The target was an FMN-binding domain protein from the Terrabacteria group, possibly a single domain of a larger chain. Its site comprised two helical stretches, the loop between them and an adjoining patch of strand. The binder was an antibody Fv. All structures and binding changes here were computed, and none was confirmed by measurement.

Target: MQVQITVSGGSISTVTAIKYPNETNQSQTISAQVIPTYEQEAVSAQSADIKLVSGATETYTGFTGSLQDAINQAEQGGS

Starting Fv: VH: EVQLVESGGGLVQPGGSLRLSCVASGFTFSNYWMNWVRQAPGKGLEWLSYISLNSGFIYYADSVKGRFTISRDNAKNSMYLQMNSLRAEDTAVYYCVRKQGGFRGGSGGGGLGSWGQGTLVTVSS VL: DIVMTQSPLSLPVTPGEPASISCRSSQSFLNLPPTFLDWYLQKPGQSPQLLIYLVSKRASGVPDRFSGSGSGTDFTLKISRVEAEDVGVYYCMQRHSNPTFGQGTRLEIK

Backbone model:
Amino acid sequence: MQVQITVSGGSISTVTAIKYPNETNQSQTISAQVIPTYEQEAVSAQSADIKLVSGATETYTGFTGSLQDAINQAEQGGS
Amino acid sequence: EVQLVESGGGLVQPGGSLRLSCVASGFTFSNYWMNWVRQAPGKGLEWLSYISLNSGFIYYADSVKGRFTISRDNAKNSMYLQMNSLRAEDTAVYYCVRKQGGFRGGSGGGGLGSWGQGTLVTVSS
Amino acid sequence: DIVMTQSPLSLPVTPGEPASISCRSSQSFLNLPPTFLDWYLQKPGQSPQLLIYLVSKRASGVPDRFSGSGSGTDFTLKISRVEAEDVGVYYCMQRHSNPTFGQGTRLEIK
């Protein structure tokens, strides 16, 4: 899972998953269904602190971890 | 200084309704997710609901889903909890709670950092 | 819902001695950061206050005698030297799903 953020005016303006789990048909379906919700919730929360969707634990774990990495990089780069 | 002041608690009969209010000051209310948490007398904490900045995300604990409705009015720096079909087990102190968060503006995934003083709701016949 | 189980439920301590409180979750998805696991303290007659967030980060103004650790399903709050002002009920909470608190640990001076 790879997540990219854009920052505008000191806040996160977009969150985009650009690589996500698709090794099984079930993984592809779950990822496609939950990723947009996670992206929107992350922008609203301004953080990786988003709600796990039942049945999507693998996607959630990958998304929140990758998002936190992206946030950490953006905070470093803004110094 | 962050301040959260709950009101609207009181005595109500089972099956009744009550509307709680929380008025916020000392911060930009519209930038924070808000929560309701309750505590029955002599018991532990129970999270009830939270609401995102513009009400785009709203979540409820199973114990209150379908009976309680959270809302906010960002122009009035206020959050509300409409409680319907009240039961004896809803007797508790109800806390208004601000979630910490915000990229560069907070603790980045922080917890429930600011709590009001609570308002008591008693459901008794 | 994810169930958070604390032990002990009652913890009498002598001032100046260490104290340790355990919290266990019914579900593990917490093997890699970030882990949304917090600790709260409710002193007698007061509202709860945030003590530790993200497993191990102290909230502003929290003394460094408080520390948090853990991973997976098992998390621990430690107080290196208990002071009289530490009396109260300690709650862990997860916020990966709908937030759920542990049942609380009452810390008392014996």
């Amino acid at each position: 899972m790879q997540v990219q953020i854009t920052v505008s005016g000191g806040s996160i303006s977009t969150v985009t998953a650009i690589k996500y789990p698709n090794e099984t048909n079930q993984s592809q379906t779950i990822s496609a269904q939950v990723i947009p919700t996670y992206e929107q919730e992350a922008v609203s929360a301004q953080s990786a602190d988003i709600k796990l969707v039942s049945g999507a634990t693998e996607t959630y774990t990958g998304f929140t971890g990758s998002l936190q990495d992206a946030i950490n990089q953006a905070e470093q780069g803004g110094s | 200084e962050v301040q959260l002041v709950e009101s609207g608690g009181g005595l109500v009969q089972p099956g009744g309704s009550l509307r709680l209010s929380c008025v916020a000051s000392g911060f930009t209310f519209s930038n924070y997710w808000m929560n309701w948490v309750r505590q029955a007398p002599g018991k532990g904490l129970e999270w009830l609901s939270y609401i995102s900045l513009n009400s785009g995300f709203i979540y409820y604990a199973d114990s209150v889903k379908g009976r309680f409705t959270i809302s906010r009015d960002n122009a009035k720096n206020s959050m509300y909890l409409q409680m319907n079909s009240l039961r004896a087990e809803d007797t508790a102190v109800y806390y208004c709670v601000r979630k910490q968060g915000g990229f560069r503006g907070g603790s980045g995934g922080g917890g429930l950092g600011s709590w009001g003083q609570g308002t008591l709701v008693t459901v008794s016949s | 819902d994810i169930v958070m189980t604390q032990s002990p439920l009652s913890l009498p301590v002598t001032p100046g001695e260490p104290a340790s409180i355990s919290c266990r979750s019914s579900q593990s998805f917490l093997n890699l950061p970030p882990t949304f696991l917090d600790w709260y303290l409710q002193k007698p007659g007061q509202s709860p206050q945030l003590l530790i967030y993200l497993v191990s980060k102290r909230a502003s103004g929290v003394p460094d005698r408080f520390s948090g650790s853990g991973s997976g399903t098992d998390f621990t709050l430690k107080i290196s030297r208990v002071e009289a002002e530490d009396v109260g009920v300690y709650y862990c909470m997860q916020r990966h799903s709908n937030p759920t608190f542990g049942q609380g640990t009452r810390l008392e001076i014996k």

Numbering runs sequentially along each chain, not by an antibody scheme. Binder residues are marked VH or VL, and unmarked residues belong to the target. The starting Fv served as the initial lead.

## Mutant 1

VH Y50→F + VL F36→Y moved a hydroxyl between two aromatic positions. VH Y50 had grazed E41 and K51, and VL F36 had rested against A48 and D49. The predicted hold on the target became much looser than the current lead's. No reliable pose emerged, so either hydroxyl could have mattered.

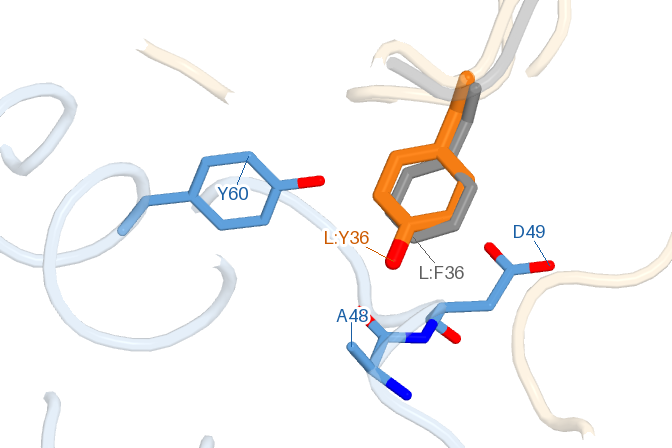
VL F36→Y laid onto the lead's pose near A48, D49 and Y60, with the old side chain gray, the new one orange and target residues blue. These views use one predicted model apiece and draw its polar contacts as dashes; the text counts only contacts that most of the models share.

## Mutant 2

In VH Y59→W + VH F103→Y + VL P34→A, VH Y59 had hydrogen-bonded to E41 and touched K51, while VL P34 had met T64 and Q68. VH F103, in CDR-H3, had nestled among V7, I12, I71, A74 and their neighbours, with a backbone bond to Q46. The set severely impaired predicted binding. The complex could not be placed with confidence; a hydroxyl may suit that largely nonpolar pocket poorly.

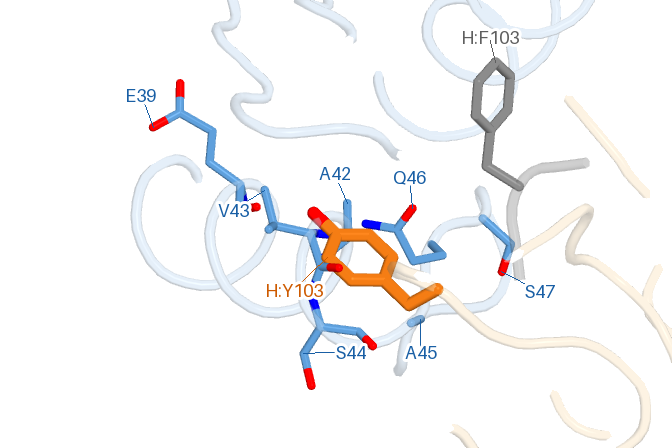
VH F103→Y laid onto the lead's pose, with E39 and A42 through S47.

## Mutant 3

VH S52→F + VH Y59→R replaced a CDR-H2 serine that brushed S44 and the tyrosine beside E41 and K51. As modelled, the binder was far inferior to the current lead. Its pose was uncertain. Phenylalanine may have crowded the helix, or K51 may have repelled the arginine.

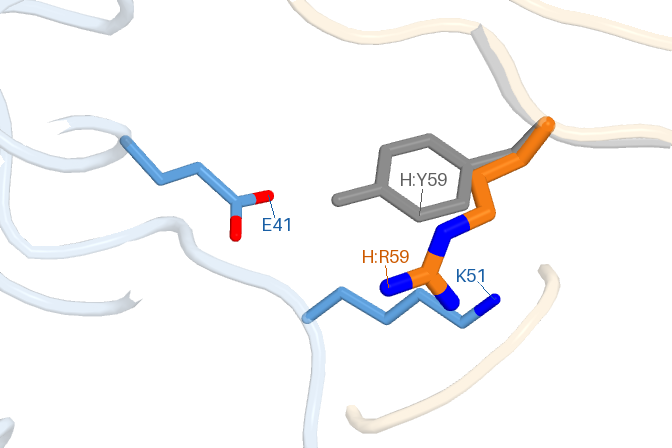
VH Y59→R laid onto the lead's pose beside E41 and K51.

## Mutant 4

VH G102→N + VL N98→W altered a glycine skimming A45 and Q46 and an asparagine hydrogen-bonded to K51. The mutant showed a loss in predicted affinity. No dependable pose was found, though both substitutions added bulk close to the target.

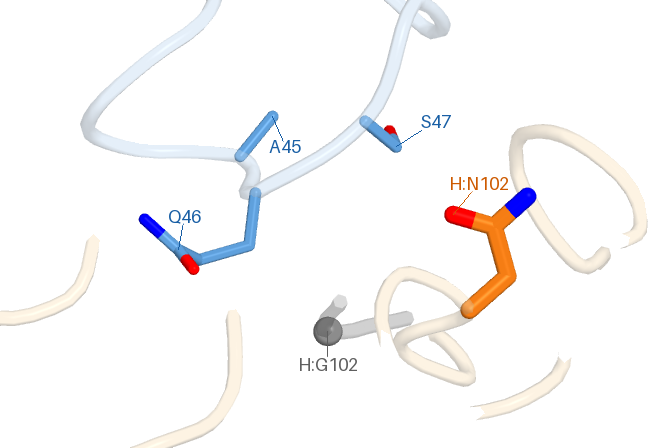
VH G102→N laid onto the lead's pose near A45, Q46 and S47.

## Mutant 5

VH W33→Y + VH F57→H + VH K99→E + VL Q27→S touched several regions. VH W33 had covered E41, S44 and A45, hydrogen-bonding to S44, and VH F57 had lain along Q40, E41 and S44. VH K99 had formed a salt bridge with D49, while VL Q27 had only grazed L52 and T57. The set was predicted to be highly detrimental. The pose was unresolved, but an acid facing D49 was a plausible liability.

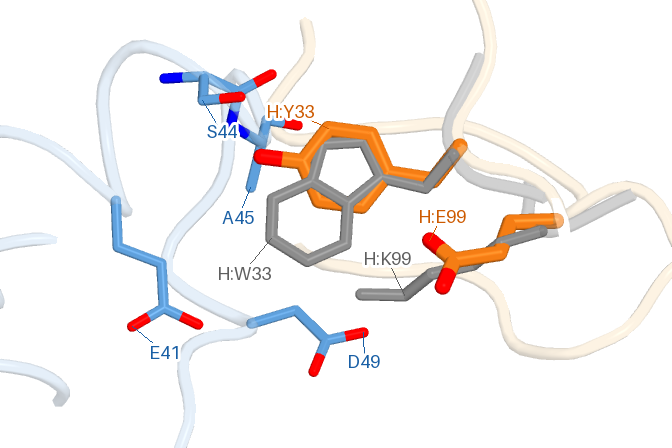
VH W33→Y and VH K99→E laid onto the lead's pose, with E41, S44, A45 and D49.

## Mutant 6

VH F57→H + VH F103→T + VL F36→R exchanged the phenylalanines at the Q40–S44 helix, the I12 pocket and the A48–D49 loop for polar residues. The computed grip was far weaker than the current lead's. No trustworthy pose remained, perhaps because so much nonpolar surface went at once.

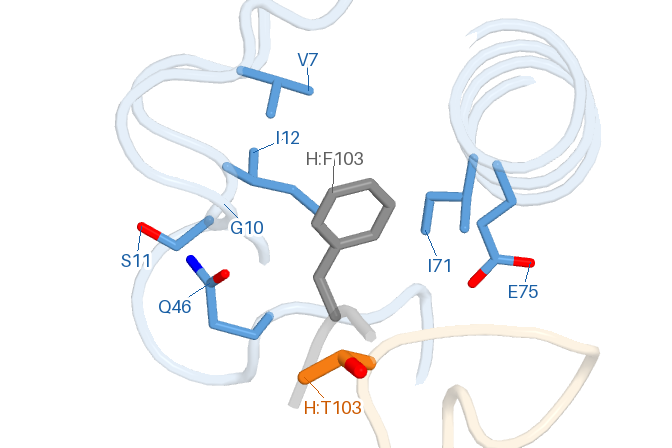
VH F103→T laid onto the lead's pose among V7, I12, Q46, I71 and E75.

## Mutant 7

VH W33→Y + VH F57→H + VH F103→L + VH G109→S changed both rings over S44, the pocket residue and a glycine just reaching S47 and D49. Predicted binding fell sharply. The model settled on no firm pose. Leucine kept the pocket residue nonpolar, but the accompanying substitutions obscured whether that could suffice.

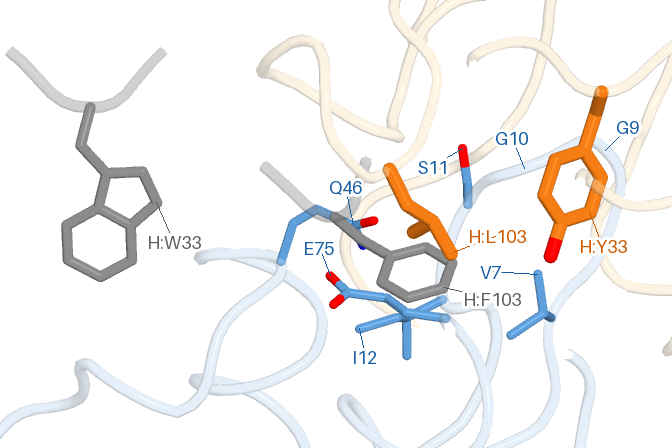
VH F103→L and VH W33→Y, with V7, S11, I12, Q46 and E75.

## Mutant 8

VH L53→A + VH G102→R + VH F103→I + VH G109→Y trimmed a leucine that brushed S44, replaced the pocket ring and enlarged two glycines bordering A45–D49. In prediction, the binder was inferior to the current lead. Its placement was unreliable; CDR-H3 may have lacked room for the larger side chains.

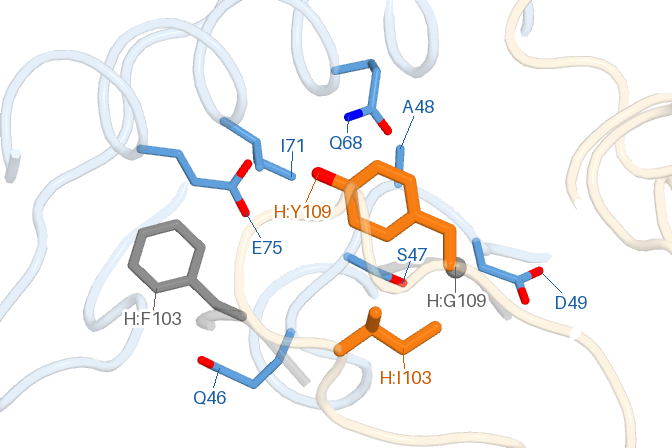
VH F103→I and VH G109→Y laid onto the lead's pose, with Q46 through D49, Q68, I71 and E75.

## Mutant 9

VH S107→G + VL P33→Q changed a CDR-H3 serine with no steady contact and a CDR-L1 proline that grazed G65. The mutant showed a large gain in predicted affinity and became the current lead.

VL Q33 made a backbone-to-backbone hydrogen bond with G65, and VH G107 lightly met S44 and A45. VL L32 gained contact with Y60, and VL P34 with A48. Lost were the VH Y59 bond to E41 and the contacts of VH F103 with G10 and VL P34 with T64. Removing proline frees a backbone NH and relaxes the loop, which probably helped it fit the helix, although the glycine may also have contributed.

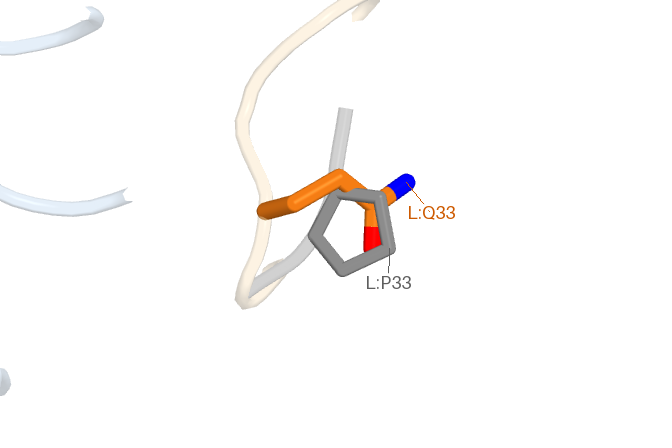
VL P33→Q, with no target residue close enough to be drawn.

## Mutant 10

VH W33→N + VL L32→Y replaced the tryptophan over E41, S44 and A45 and a leucine against Y60 and T61. The pair was predicted to be about neutral and was not kept.

VH N33 touched A45 and hydrogen-bonded to its backbone. VH S52 now bonded to S44, VH L53 met Q46, and VL Y32 extended to T57, while VL P34 left A48. These new contacts may have offset the missing indole.

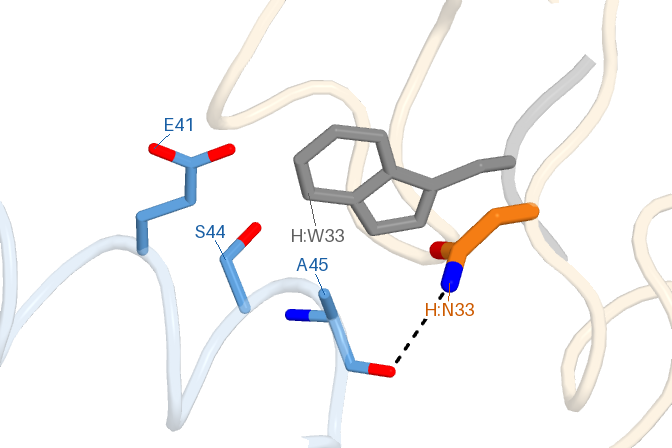
VH W33→N beside E41, S44 and A45.

## Mutant 11

In VH N54→D + VL N31→G + VL L32→Y, VH N54 had lacked a steady partner, VL N31 had skimmed T61, and VL L32 had leaned on Y60 and T61. The predicted hold tightened, and this mutant became the current lead.

VL Y32 kept the leucine's partners, and neither VH D54 nor VL G31 made steady contact. The contacts therefore did not explain the gain; a better-fitting CDR-L1 shape was one possibility.

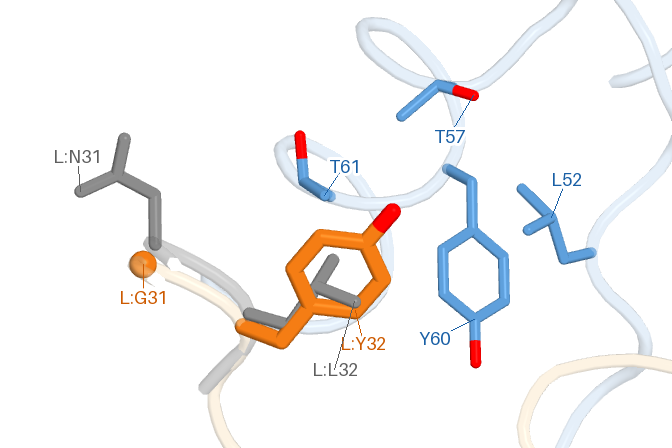
VL L32→Y and VL N31→G, with L52, T57, Y60 and T61.

## Mutant 12

VH W33→Y + VH Y50→H + VH F57→K reworked the aromatics around E41: VH W33 and VH F57 had covered the helix, and VH Y50 had brushed E41 and K51. Modelled binding was badly impaired. No convincing pose was obtained. Offering a lysine near E41 apparently did not compensate for the altered rings.

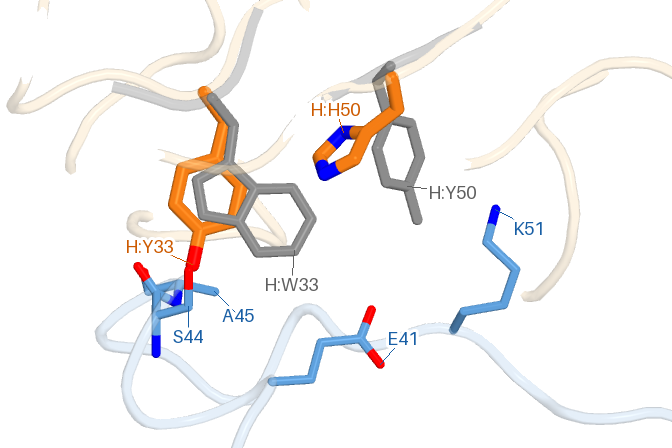
VH W33→Y and VH Y50→H laid onto the lead's pose, with E41, S44, A45 and K51.

## Mutant 13

VH F57→G + VH R104→Y + VL Y32→N removed rings from the Q40–S44 helix and from Y60 and T61, and replaced an arginine loosely touching V7, G10, A74, G78 and S79. The binder was predicted to be far inferior to the current lead. With the pose in doubt, lost aromatic coverage was only a likely cause.

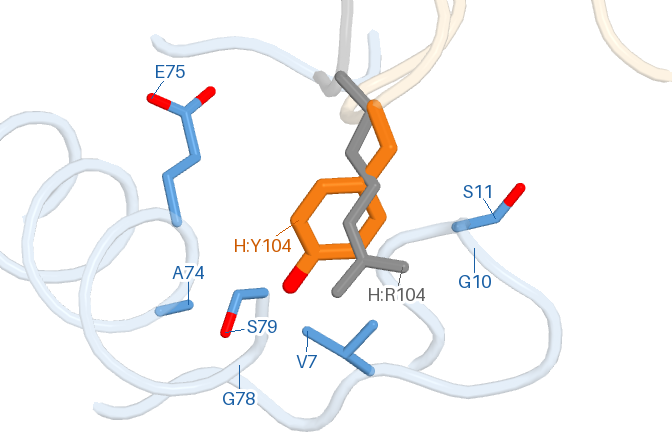
VH R104→Y near V7, G10, A74, E75 and G78.

## Mutant 14

VH Y59→R + VL R95→T changed the tyrosine against K51 and a CDR-L3 arginine salt-bridged to D49. A large loss in predicted affinity followed. No secure pose was produced. Threonine could not supply the salt bridge, but VH Y59→R had also featured in the much weaker mutant 3, so either could have been responsible.

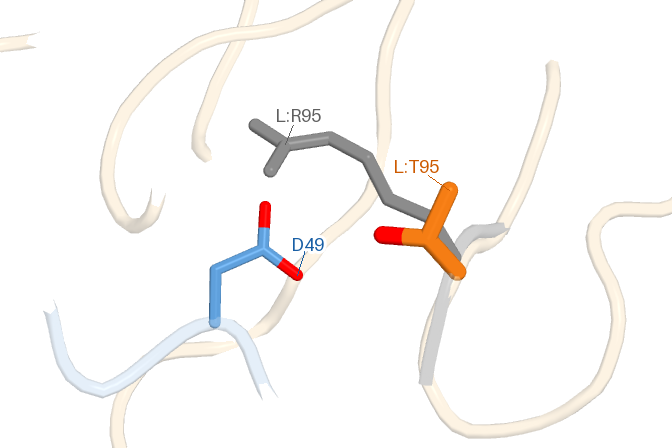
VL R95→T laid onto the lead's pose beside D49.

## Mutant 15

VH W33→N + VH G110→Y + VL R95→K + VL S97→A altered the tryptophan over S44, a glycine grazing D49, the arginine paired with D49 and a serine brushing K51 and L52. The set was predicted to be beneficial and became the current lead.

VH Y110 lay against D49 and Q68 and hydrogen-bonded to Q68. VL K95 preserved the salt bridge and pressed against D49, while VL A97 remained peripheral. As in mutant 10, VH N33 bonded to the A45 backbone, VH S52 and VH L53 engaged S44 and Q46, and VL P34 lost A48. That rearrangement had accompanied no gain before, making the new tyrosine a plausible, though unisolated, contributor.

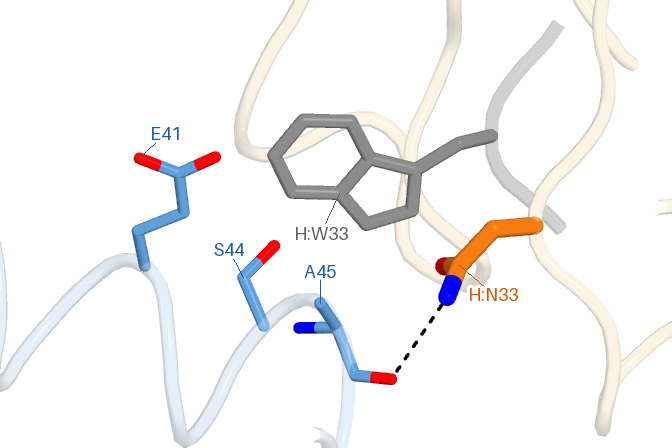
VH W33→N with E41, S44 and A45.

## Mutant 16

In VH S52→Y + VH G56→E + VL A97→G, VH S52 had hydrogen-bonded to S44, VH G56 had skimmed S44, and VL A97 had grazed K51 and L52. The computed hold was much looser than the current lead's.

VH Y52 spread over E41, S44 and A45, bonding to E41 and the D49 backbone, and the other two positions stayed marginal. VH L53 shifted from Q46 to S44, VH R104 gained G10 and VH Y110 gained S47, but VH N33 lost A45 entirely. The bulky ring may have displaced better interactions, and the glutamate added charge near an acidic helix face.

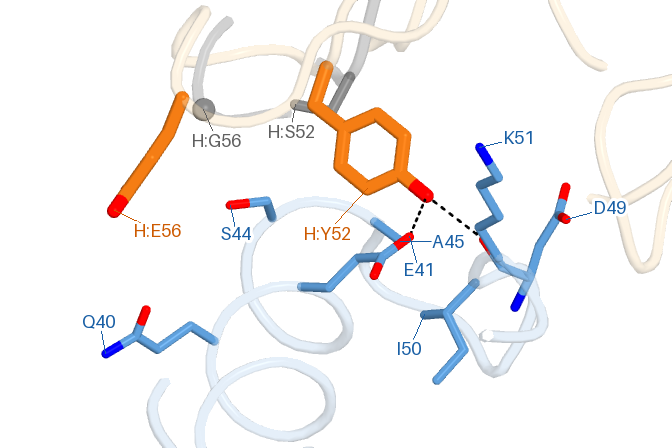
VH S52→Y and VH G56→E, with Q40, E41, S44, A45, D49 and K51.

## Mutant 17

VL Y32→I + VL Q33→P + VL H96→F changed the residues facing the T57–G65 helix. VL Y32 had covered T57, Y60 and T61, VL Q33 had bonded through its backbone to T64 and G65, and VL H96 had bonded to Y60 and the L52 backbone. Predicted binding was impaired.

VL I32 only brushed T61, VL P33 had no steady contact, and VL F96 touched Y60 but made neither hydrogen bond. VH K99 also lost close packing with D49. The missing hydrogen bonds probably mattered, consistent with mutant 9.

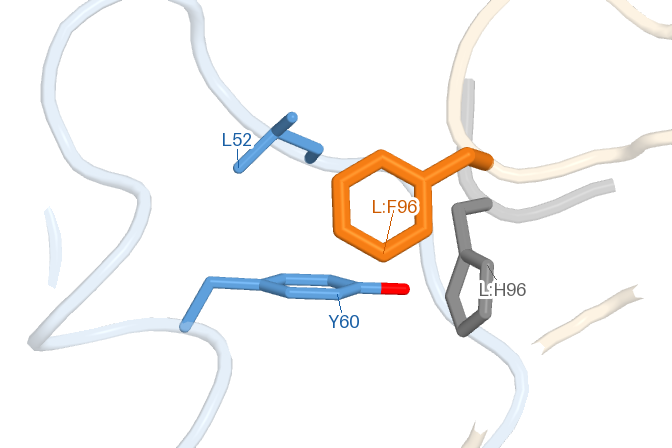
VL H96→F beside L52 and Y60.

## The final design

Mutant 15 was the best overall, with a confidently modelled interface and far better predicted binding than the start. It carried VH W33→N + VH N54→D + VH S107→G + VH G110→Y and VL N31→G + VL L32→Y + VL P33→Q + VL R95→K + VL S97→A. In its final model, VH D54 also hydrogen-bonded to S44, and VH Y59 again bonded to E41.

Final Fv: VH: EVQLVESGGGLVQPGGSLRLSCVASGFTFSNYNMNWVRQAPGKGLEWLSYISLDSGFIYYADSVKGRFTISRDNAKNSMYLQMNSLRAEDTAVYYCVRKQGGFRGGGGGYGLGSWGQGTLVTVSS VL: DIVMTQSPLSLPVTPGEPASISCRSSQSFLGYQPTFLDWYLQKPGQSPQLLIYLVSKRASGVPDRFSGSGSGTDFTLKISRVEAEDVGVYYCMQKHANPTFGQGTRLEIK

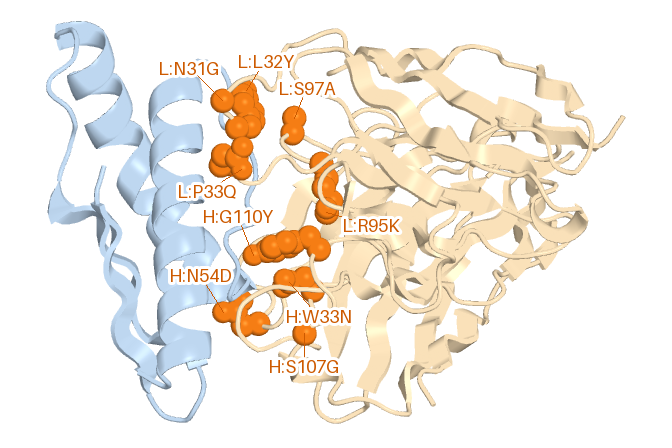
The final complex, with the target pale blue, the binder pale orange and side chains that differ from the start as orange spheres.

## What the target favored

Substitutions always came in groups, so these preferences are inferences. The predictions favored phenylalanine at VH 103 in the pocket of V7, I12, I71 and A74. Around D49 they favored positive residues at VH 99 and VL 95, phenylalanine at VL 36, and a tyrosine at VH 110 that reached Q68.

Along Q40–A45, they favored aromatic VH F57 and VH Y59 beside a small polar VH S52, with either tryptophan or asparagine at VH 33. On the other helix, they favored tyrosine at VL 32, a non-proline backbone at VL 33 for G65, and histidine at VL 96 for Y60, with VL N98 bonding to nearby K51.

Predicted binding suffered in mutants that removed positive charge from D49, replaced VH F103, VH F57 or VH Y59, enlarged VH 52, VH 102 or VH 109, or restored proline at VL 33.